# Reshaping a nanobody against a cupin barrel protein

The starting design is a 118-residue nanobody modelled against Cupin 2, conserved barrel domain protein, with its CDR loops and part of its framework resting on the target.

Starting nanobody: QVQLQESGGGLVQAGGSLRLSCAGSGRDSSFKSAAWFRQAPGKEREFVSSINIELGAAVYRDSVKGRFTIARDNAANAVYLQMNSLKPEDTAVYYCAAYTVRSTRTYWGQGTQVTVSS

Target, possibly a single domain: MEREEFTQILAREGFKEVVTVTREPDGFLDAHTHPFEAKALILRGELQIKTGSAEQTYQAGQVFHLFADEPHSETYGPEGVAYLVGRK

Computed backbone of the complex, before any changes:
Amino acid sequence: MEREEFTQILAREGFKEVVTVTREPDGFLDAHTHPFEAKALILRGELQIKTGSAEQTYQAGQVFHLFADEPHSETYGPEGVAYLVGRK
Amino acid sequence: QVQLQESGGGLVQAGGSLRLSCAGSGRDSSFKSAAWFRQAPGKEREFVSSINIELGAAVYRDSVKGRFTIARDNAANAVYLQMNSLKPEDTAVYYCAAYTVRSTRTYWGQGTQVTVSS
Repeated sequence: MEREEFTQILAREGFKEVVTVTREPDGFLDAHTHPFEAKALILRGELQIKTGSAEQTYQAGQVFHLFADEPHSETYGPEGVAYLVGRK
Repeated sequence: QVQLQESGGGLVQAGGSLRLSCAGSGRDSSFKSAAWFRQAPGKEREFVSSINIELGAAVYRDSVKGRFTIARDNAANAVYLQMNSLKPEDTAVYYCAAYTVRSTRTYWGQGTQVTVSS
């Protein structure tokens, strides 16, 4: 999915906060929650998201979606990750 | 369009059990992920549990772990919340939320009331 198409989706679905996030190579963020629903397009690098026993890996052009307050952990690839995220 | 319908709410005494159901209907309504939220009067809506449909993997808020179980029924395009050892603080309107295989848009049900009396 291209950035412009993704931005239009975020606008249509009411994601008013839109930011770019960059994470360091080989990093991780242990299990946590946030009070917002998140939808994000991977711009470069790789992100693995774990929810319970489920693990999914996202690469450039792929989209991930998390419910508000959904517990998850994050692992970043050998080149880190950058993603464009809508929050609501 | 996808529609979600909750059922199974009601009045129950503390220590009792209820089973909530959420059925998805409409074209391309097959769940990819589903969740239960709840909202008590005067409080913000809070996450209760979610399930990844493909893998059957579930997560829970800490306060319901060991008491609540989320489950899927893919043939019925439904998810359930089995609520055991209910407490008065579990009193809330329970909402189903889901996104489908075909869309990442979040769909919400109308909610079902759960009331736990002491």

Numbering is sequential along each chain, not an antibody scheme. Binder residues S33, A35, F37, S50, A97 and Y99 surround target F67. CDR2 also lies against target T51, S53 and A54, while CDR3 reaches target E13, E37, K39 and H65. All structures and binding changes here are computed predictions, not measurements.

## Variant 1: N52D

Binder N52, in CDR2, rests against target A54. Is N52D a good or bad idea for binding?

Result: A bad idea; predicted binding drops. The model cannot place this variant reliably. Aspartate is similar in size to asparagine, so its charge or its inability to donate a hydrogen bond may be responsible.

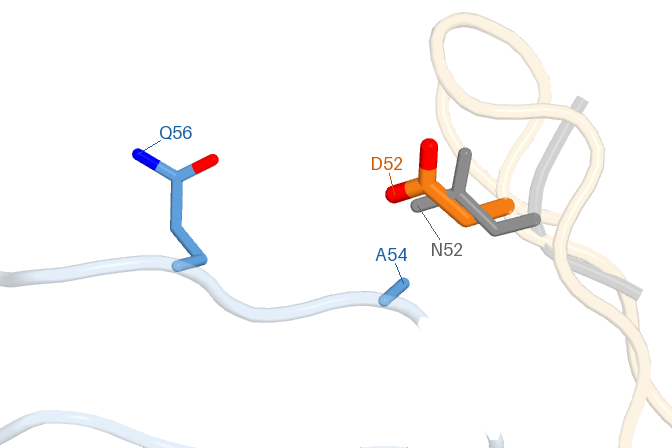
N52D near target A54 and Q56, with the old side chain gray, the new one orange and target residues blue. Each close-up shows one of several predicted models, with close polar atoms joined by dashes; the text goes by what most predictions agree on, which may be fewer bonds.

## Variant 2: S33N

Binder S33, in CDR1, touches target F67. Would S33N bind any differently from the current lead?

Result: No, predicted binding is essentially unchanged. Asparagine still touches F67, suggesting that either small polar side chain serves. The substitution is not kept.

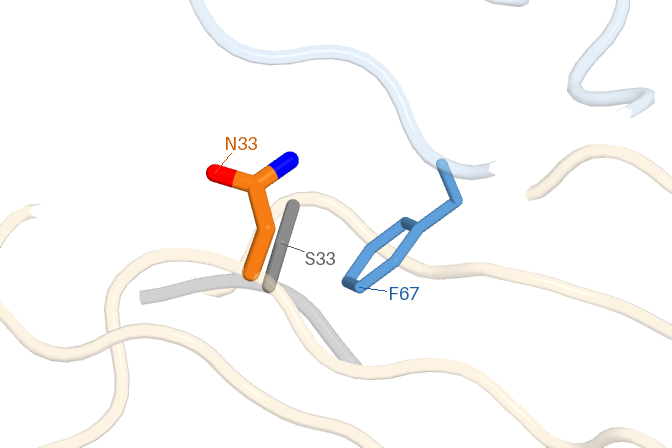
S33N beside target F67.

## Variant 3: Y99S

Binder Y99, in CDR3, lies against target H65 and F67. Is Y99S likely to harm binding?

Result: Yes, it is predicted to be very harmful. No dependable pose emerges. Serine probably cannot replace the broad surface that tyrosine offers the target's rings.

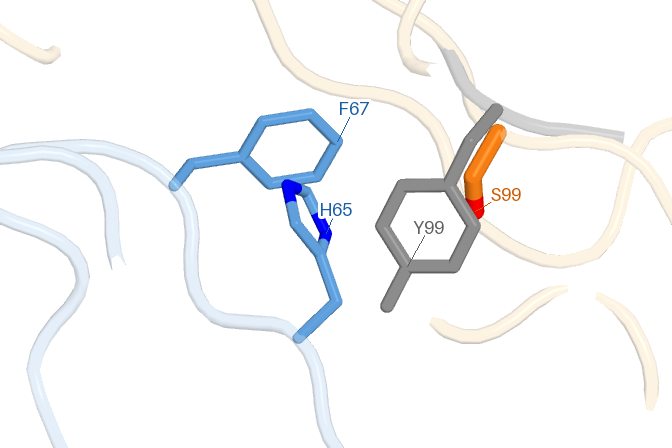
Y99S with target H65 and F67.

## Variant 4: A35L/V59I/Y99R/T106N

Binder A35 (CDR1) touches target F67, and V59 (CDR2) touches target T51 and P71. In CDR3, Y99 meets target H65 and F67, while T106 hydrogen-bonds to target E37 and H65. Does the nanobody bind better with A35L/V59I/Y99R/T106N?

Result: No, predicted binding is far worse, and the placement is uncertain. Losing tyrosine could contribute, given Y99S, but no single substitution can be blamed.

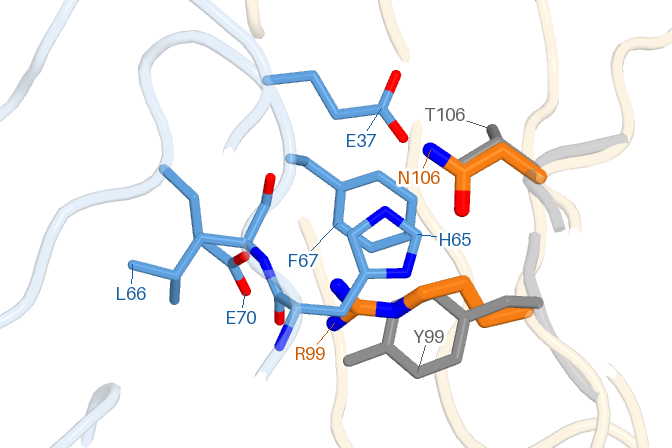
Y99R and T106N laid onto the earlier pose, near target E37, H65 and F67.

## Variant 5: S50R/V59I/A98Q/T106K

In CDR2, S50 touches target F67 and hydrogen-bonds to target E70, while V59 meets target T51 and P71. In CDR3, A98 grazes target F67, and T106 bonds to target E37 and H65. Is S50R/V59I/A98Q/T106K a good or bad idea?

Result: A bad idea; predicted binding drops sharply, with no trustworthy pose. The longer side chains may crowd the interface, though their effects cannot be separated.

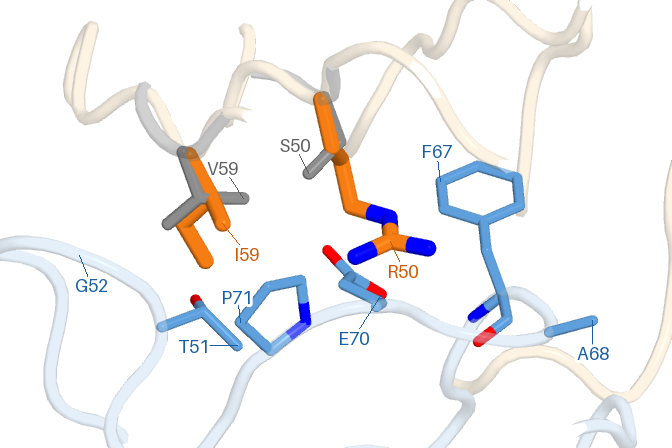
S50R and V59I laid onto the earlier pose, near target T51, F67, E70 and P71.

## Variant 6: A34G/A35G/A57E/Y99W

In CDR1, A34 skims target F67 and A35 sits against it. Binder A57 (CDR2) meets target S53 and A54, and binder Y99 meets target H65 and F67. Would A34G/A35G/A57E/Y99W bind differently from the current lead?

Result: Yes, far more weakly in the prediction, which settles on no clear arrangement. The glycines might loosen the backbone, or the larger residues might fit poorly.

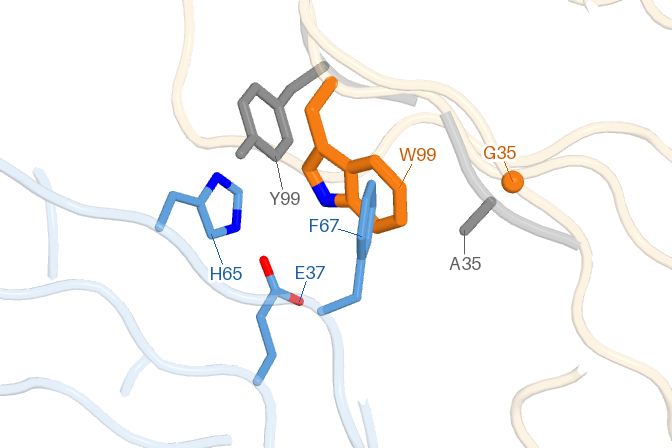
Y99W and A35G laid onto the earlier pose, near target E37, H65 and F67.

## Variant 7: T106D

Binder T106 hydrogen-bonds to target E37 and H65. Is T106D likely to be harmful?

Result: Yes, a large loss is predicted. The new contacts are uncertain, but aspartate would put a negative charge beside E37, making repulsion a plausible cause.

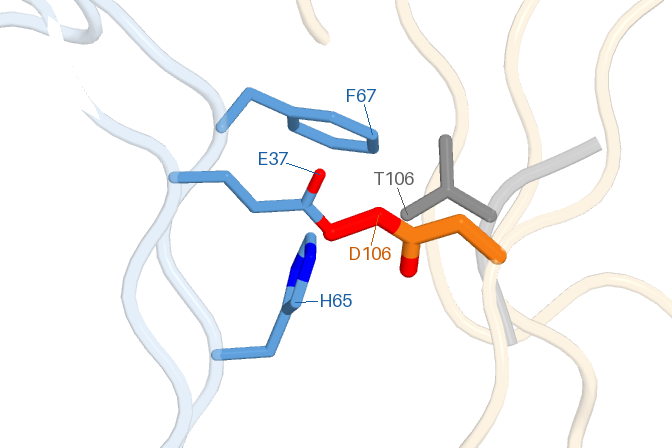
T106D with target E37, H65 and F67.

## Variant 8: Y99W

The ring of binder Y99 contacts target H65 and F67. Does the nanobody bind better with Y99W alone?

Result: No, modelled binding is far worse, and no pose is convincing. Aromatic character is evidently not enough. Since serine also fails, the site may need tyrosine's particular size and shape.

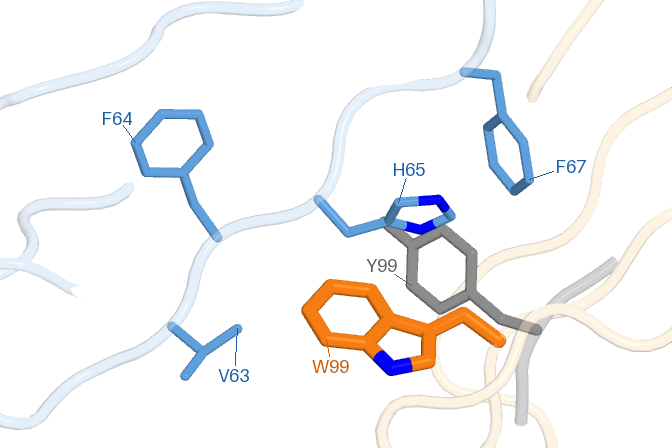
Y99W among target V63, F64, H65 and F67.

## Variant 9: A57T

Binder A57 nestles against target S53 and A54. Is A57T a good or bad idea?

Result: A bad idea; predicted affinity falls. Threonine keeps the A54 contact but loses S53, perhaps because its branched side chain fits less closely.

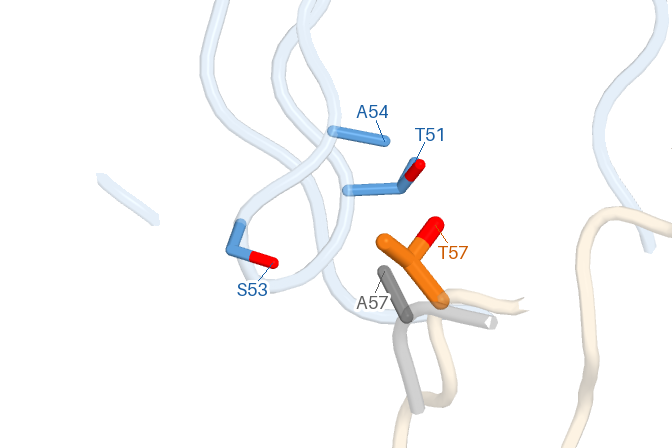
A57T near target T51, S53 and A54.

## Variant 10: S50E

Binder S50 touches target F67 and hydrogen-bonds to target E70. Would S50E change binding?

Result: Yes, it is predicted to be much weaker. The pose is unresolved, but glutamate probably repels E70 and needs more room than serine.

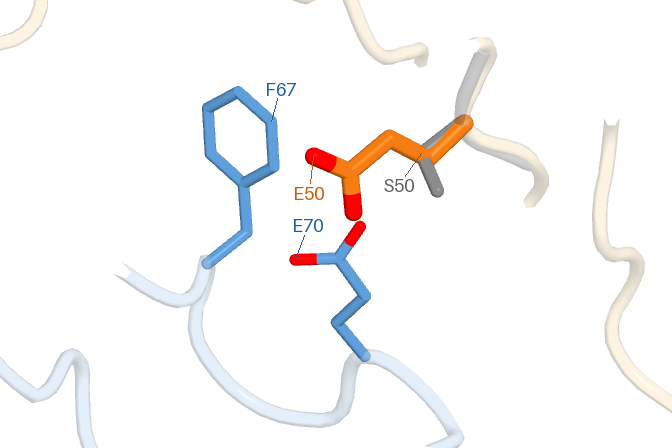
S50E laid onto the earlier pose, beside target F67 and E70.

## Variant 11: A58L

Binder A58, in CDR2, only brushes target G52. Is A58L likely to be harmful?

Result: No, it is predicted to be neutral. Leucine also scarcely reaches G52, which may explain the tolerance, while binder L55 shifts from target A54 to Q56. The substitution is not kept.

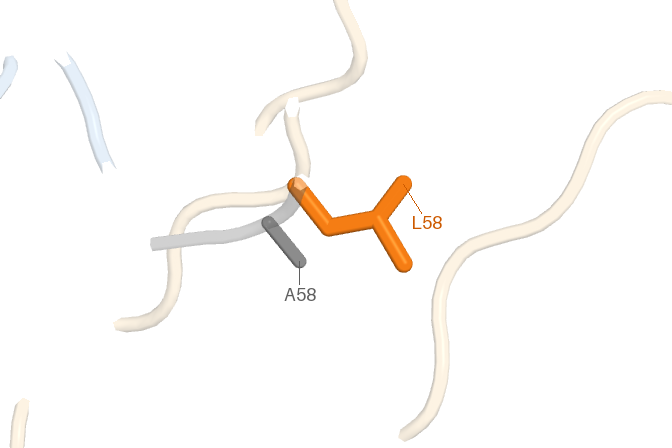
A58L, with no target residue close enough to draw.

## Variant 12: V59T

Binder V59 sits against target T51 and P71. Does the nanobody bind better with V59T?

Result: No, predicted binding is about the same. Threonine preserves those contacts, probably because it shares valine's shape. Binder S50 gains packing against target E70, and binder F37 loses target A68. The starting design remains the current lead.

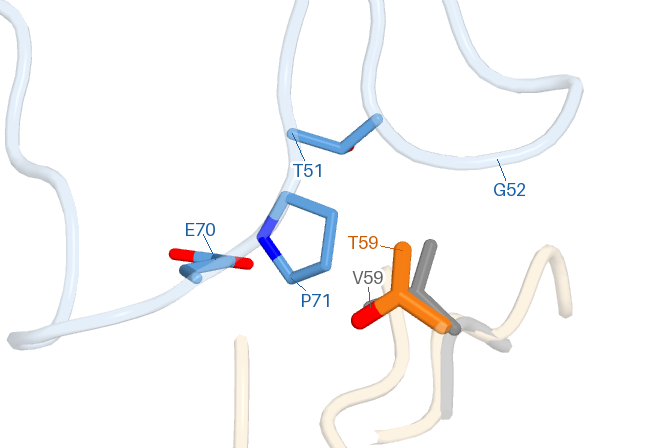
V59T with target T51, G52, E70 and P71.

## Variant 13: T104N

Binder T104, in CDR3, hydrogen-bonds to target K39 through both backbone and side chain. Is T104N a good or bad idea?

Result: A good idea; predicted affinity rises greatly, and this becomes the current lead. Asparagine retains only the backbone bond, while binder S50 gains packing against target E70. These contacts do not readily explain so large a gain.

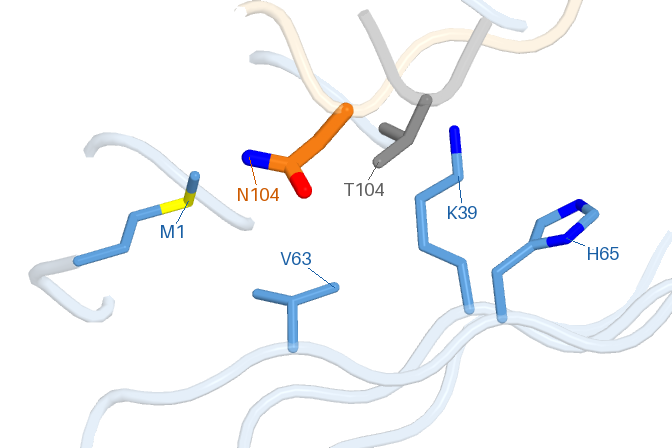
T104N among target M1, K39, V63 and H65.

## Variant 14: A57P

In the current lead, which carries T104N, binder A57 still meets target S53 and A54. Would A57P change binding?

Result: Yes, computed binding is far weaker. Proline keeps those contacts, although binder S50 loses its packing against target E70. Proline's constrained backbone may distort CDR2.

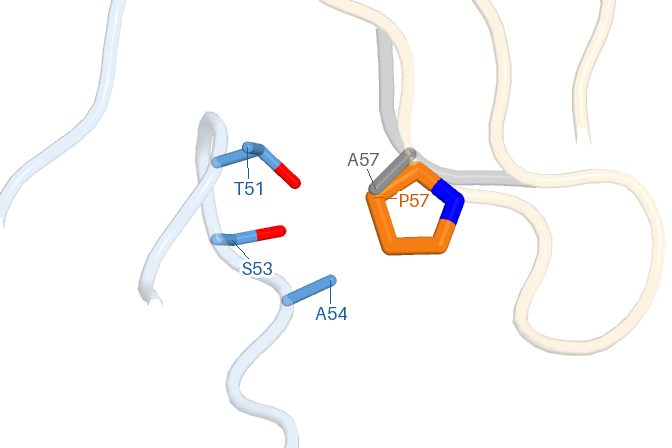
A57P near target T51, S53 and A54.

## Variant 15: A97L

Binder A97, in CDR3, touches target F67. Is A97L likely to be harmful?

Result: Yes, predicted binding declines. Leucine still touches F67, and binder S33 and S50 gain contact with it relative to the current lead. The contacts do not explain the loss, though the extra bulk may strain the fit.

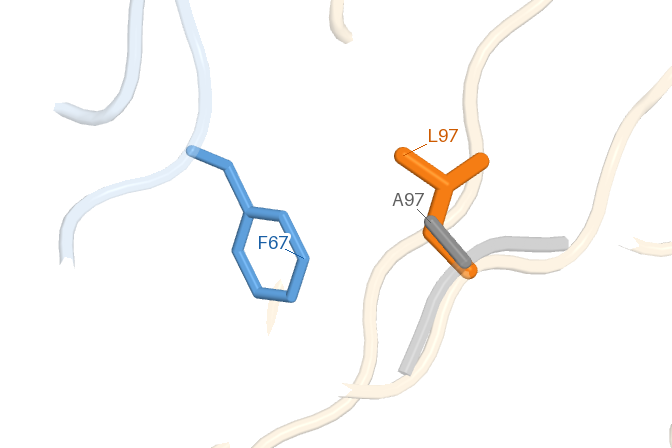
A97L beside target F67.

## Variant 16: A34F/V59T/N104Y/T106L

Binder A34 grazes target F67, binder V59 meets target T51 and P71, and binder N104 makes a backbone bond to target K39. Binder T106 lies against target E37, hydrogen-bonds to it and H65, and makes a backbone bond to target E13. Does the nanobody bind better with A34F/V59T/N104Y/T106L?

Result: Yes, predicted binding improves, and all four substitutions enter the current lead. Y104 keeps the backbone bond and adds packing against target M1, I9 and V63. L106 trades its predecessor's contacts for target F67, while F34 stays marginal and T59 keeps valine's partners.

Binder S33, F47 and S50 gain contact with target F67, binder A97 loses it, and binder N52 leaves target A54. Tyrosine covering a hydrophobic patch is a plausible source of the gain, but its effect is not isolated.

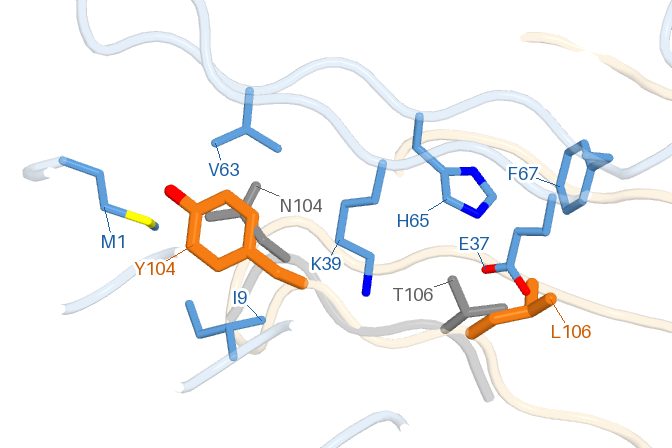
N104Y and T106L among target M1, I9, E37, K39, V63, H65 and F67.

## Variant 17: L106T

Binder L106 now rests against target F67. Is L106T a good or bad idea?

Result: Neither, really; predicted binding holds steady, so leucine stays. Threonine restores hydrogen bonds to target E37 and H65. Binder A97 regains target F67, while binder S33 and S50 lose it. Polar bonding and nonpolar packing seem comparably useful here, suggesting that T106L does not drive the previous gain.

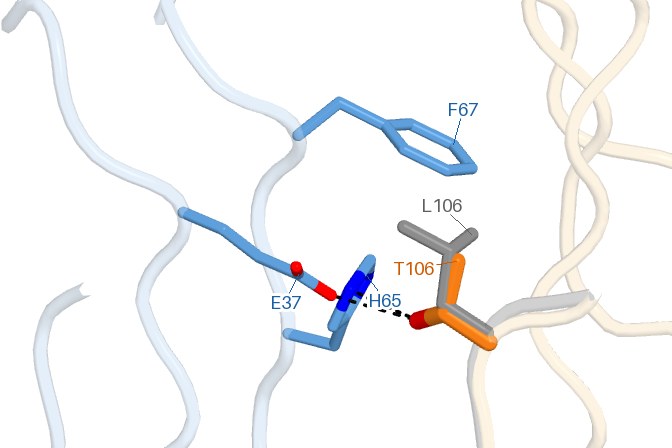
L106T with target E37, H65 and F67.

## What this target wants from a binder

The best design is variant 16, which carries A34F/V59T/T104Y/T106L relative to the start and is predicted to bind far better, with a confidently modelled interface.

Final nanobody: QVQLQESGGGLVQAGGSLRLSCAGSGRDSSFKSFAWFRQAPGKEREFVSSINIELGAATYRDSVKGRFTIARDNAANAVYLQMNSLKPEDTAVYYCAAYTVRSYRLYWGQGTQVTVSS

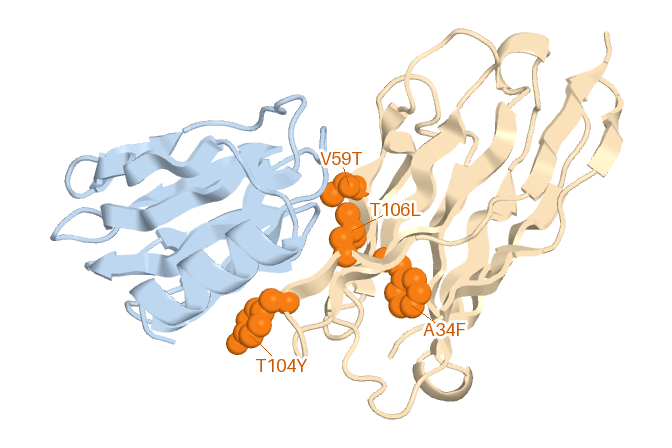
The final complex, with the target pale blue, the binder pale orange and side chains that differ from the start as orange spheres.

The predictions favor enclosing target F67 with small binder residues (S33, A35, S50) and larger hydrophobic ones (F37, F47, L106), with binder Y99 against target H65. Polar contacts surround this core: binder S50 bonds to target E70, binder K32 and N52 bond to target Q56, and binder R105 forms a salt bridge with target E13.

At binder position 104, they favor asparagine over threonine, and tyrosine as part of the final combination, both keeping the backbone bond to target K39. Position 106 accepts threonine or leucine, and position 59 valine or threonine.

They favor keeping alanine at 57 and 97, and avoiding acidic side chains at 50, 52 and 106, as well as serine or tryptophan in place of Y99.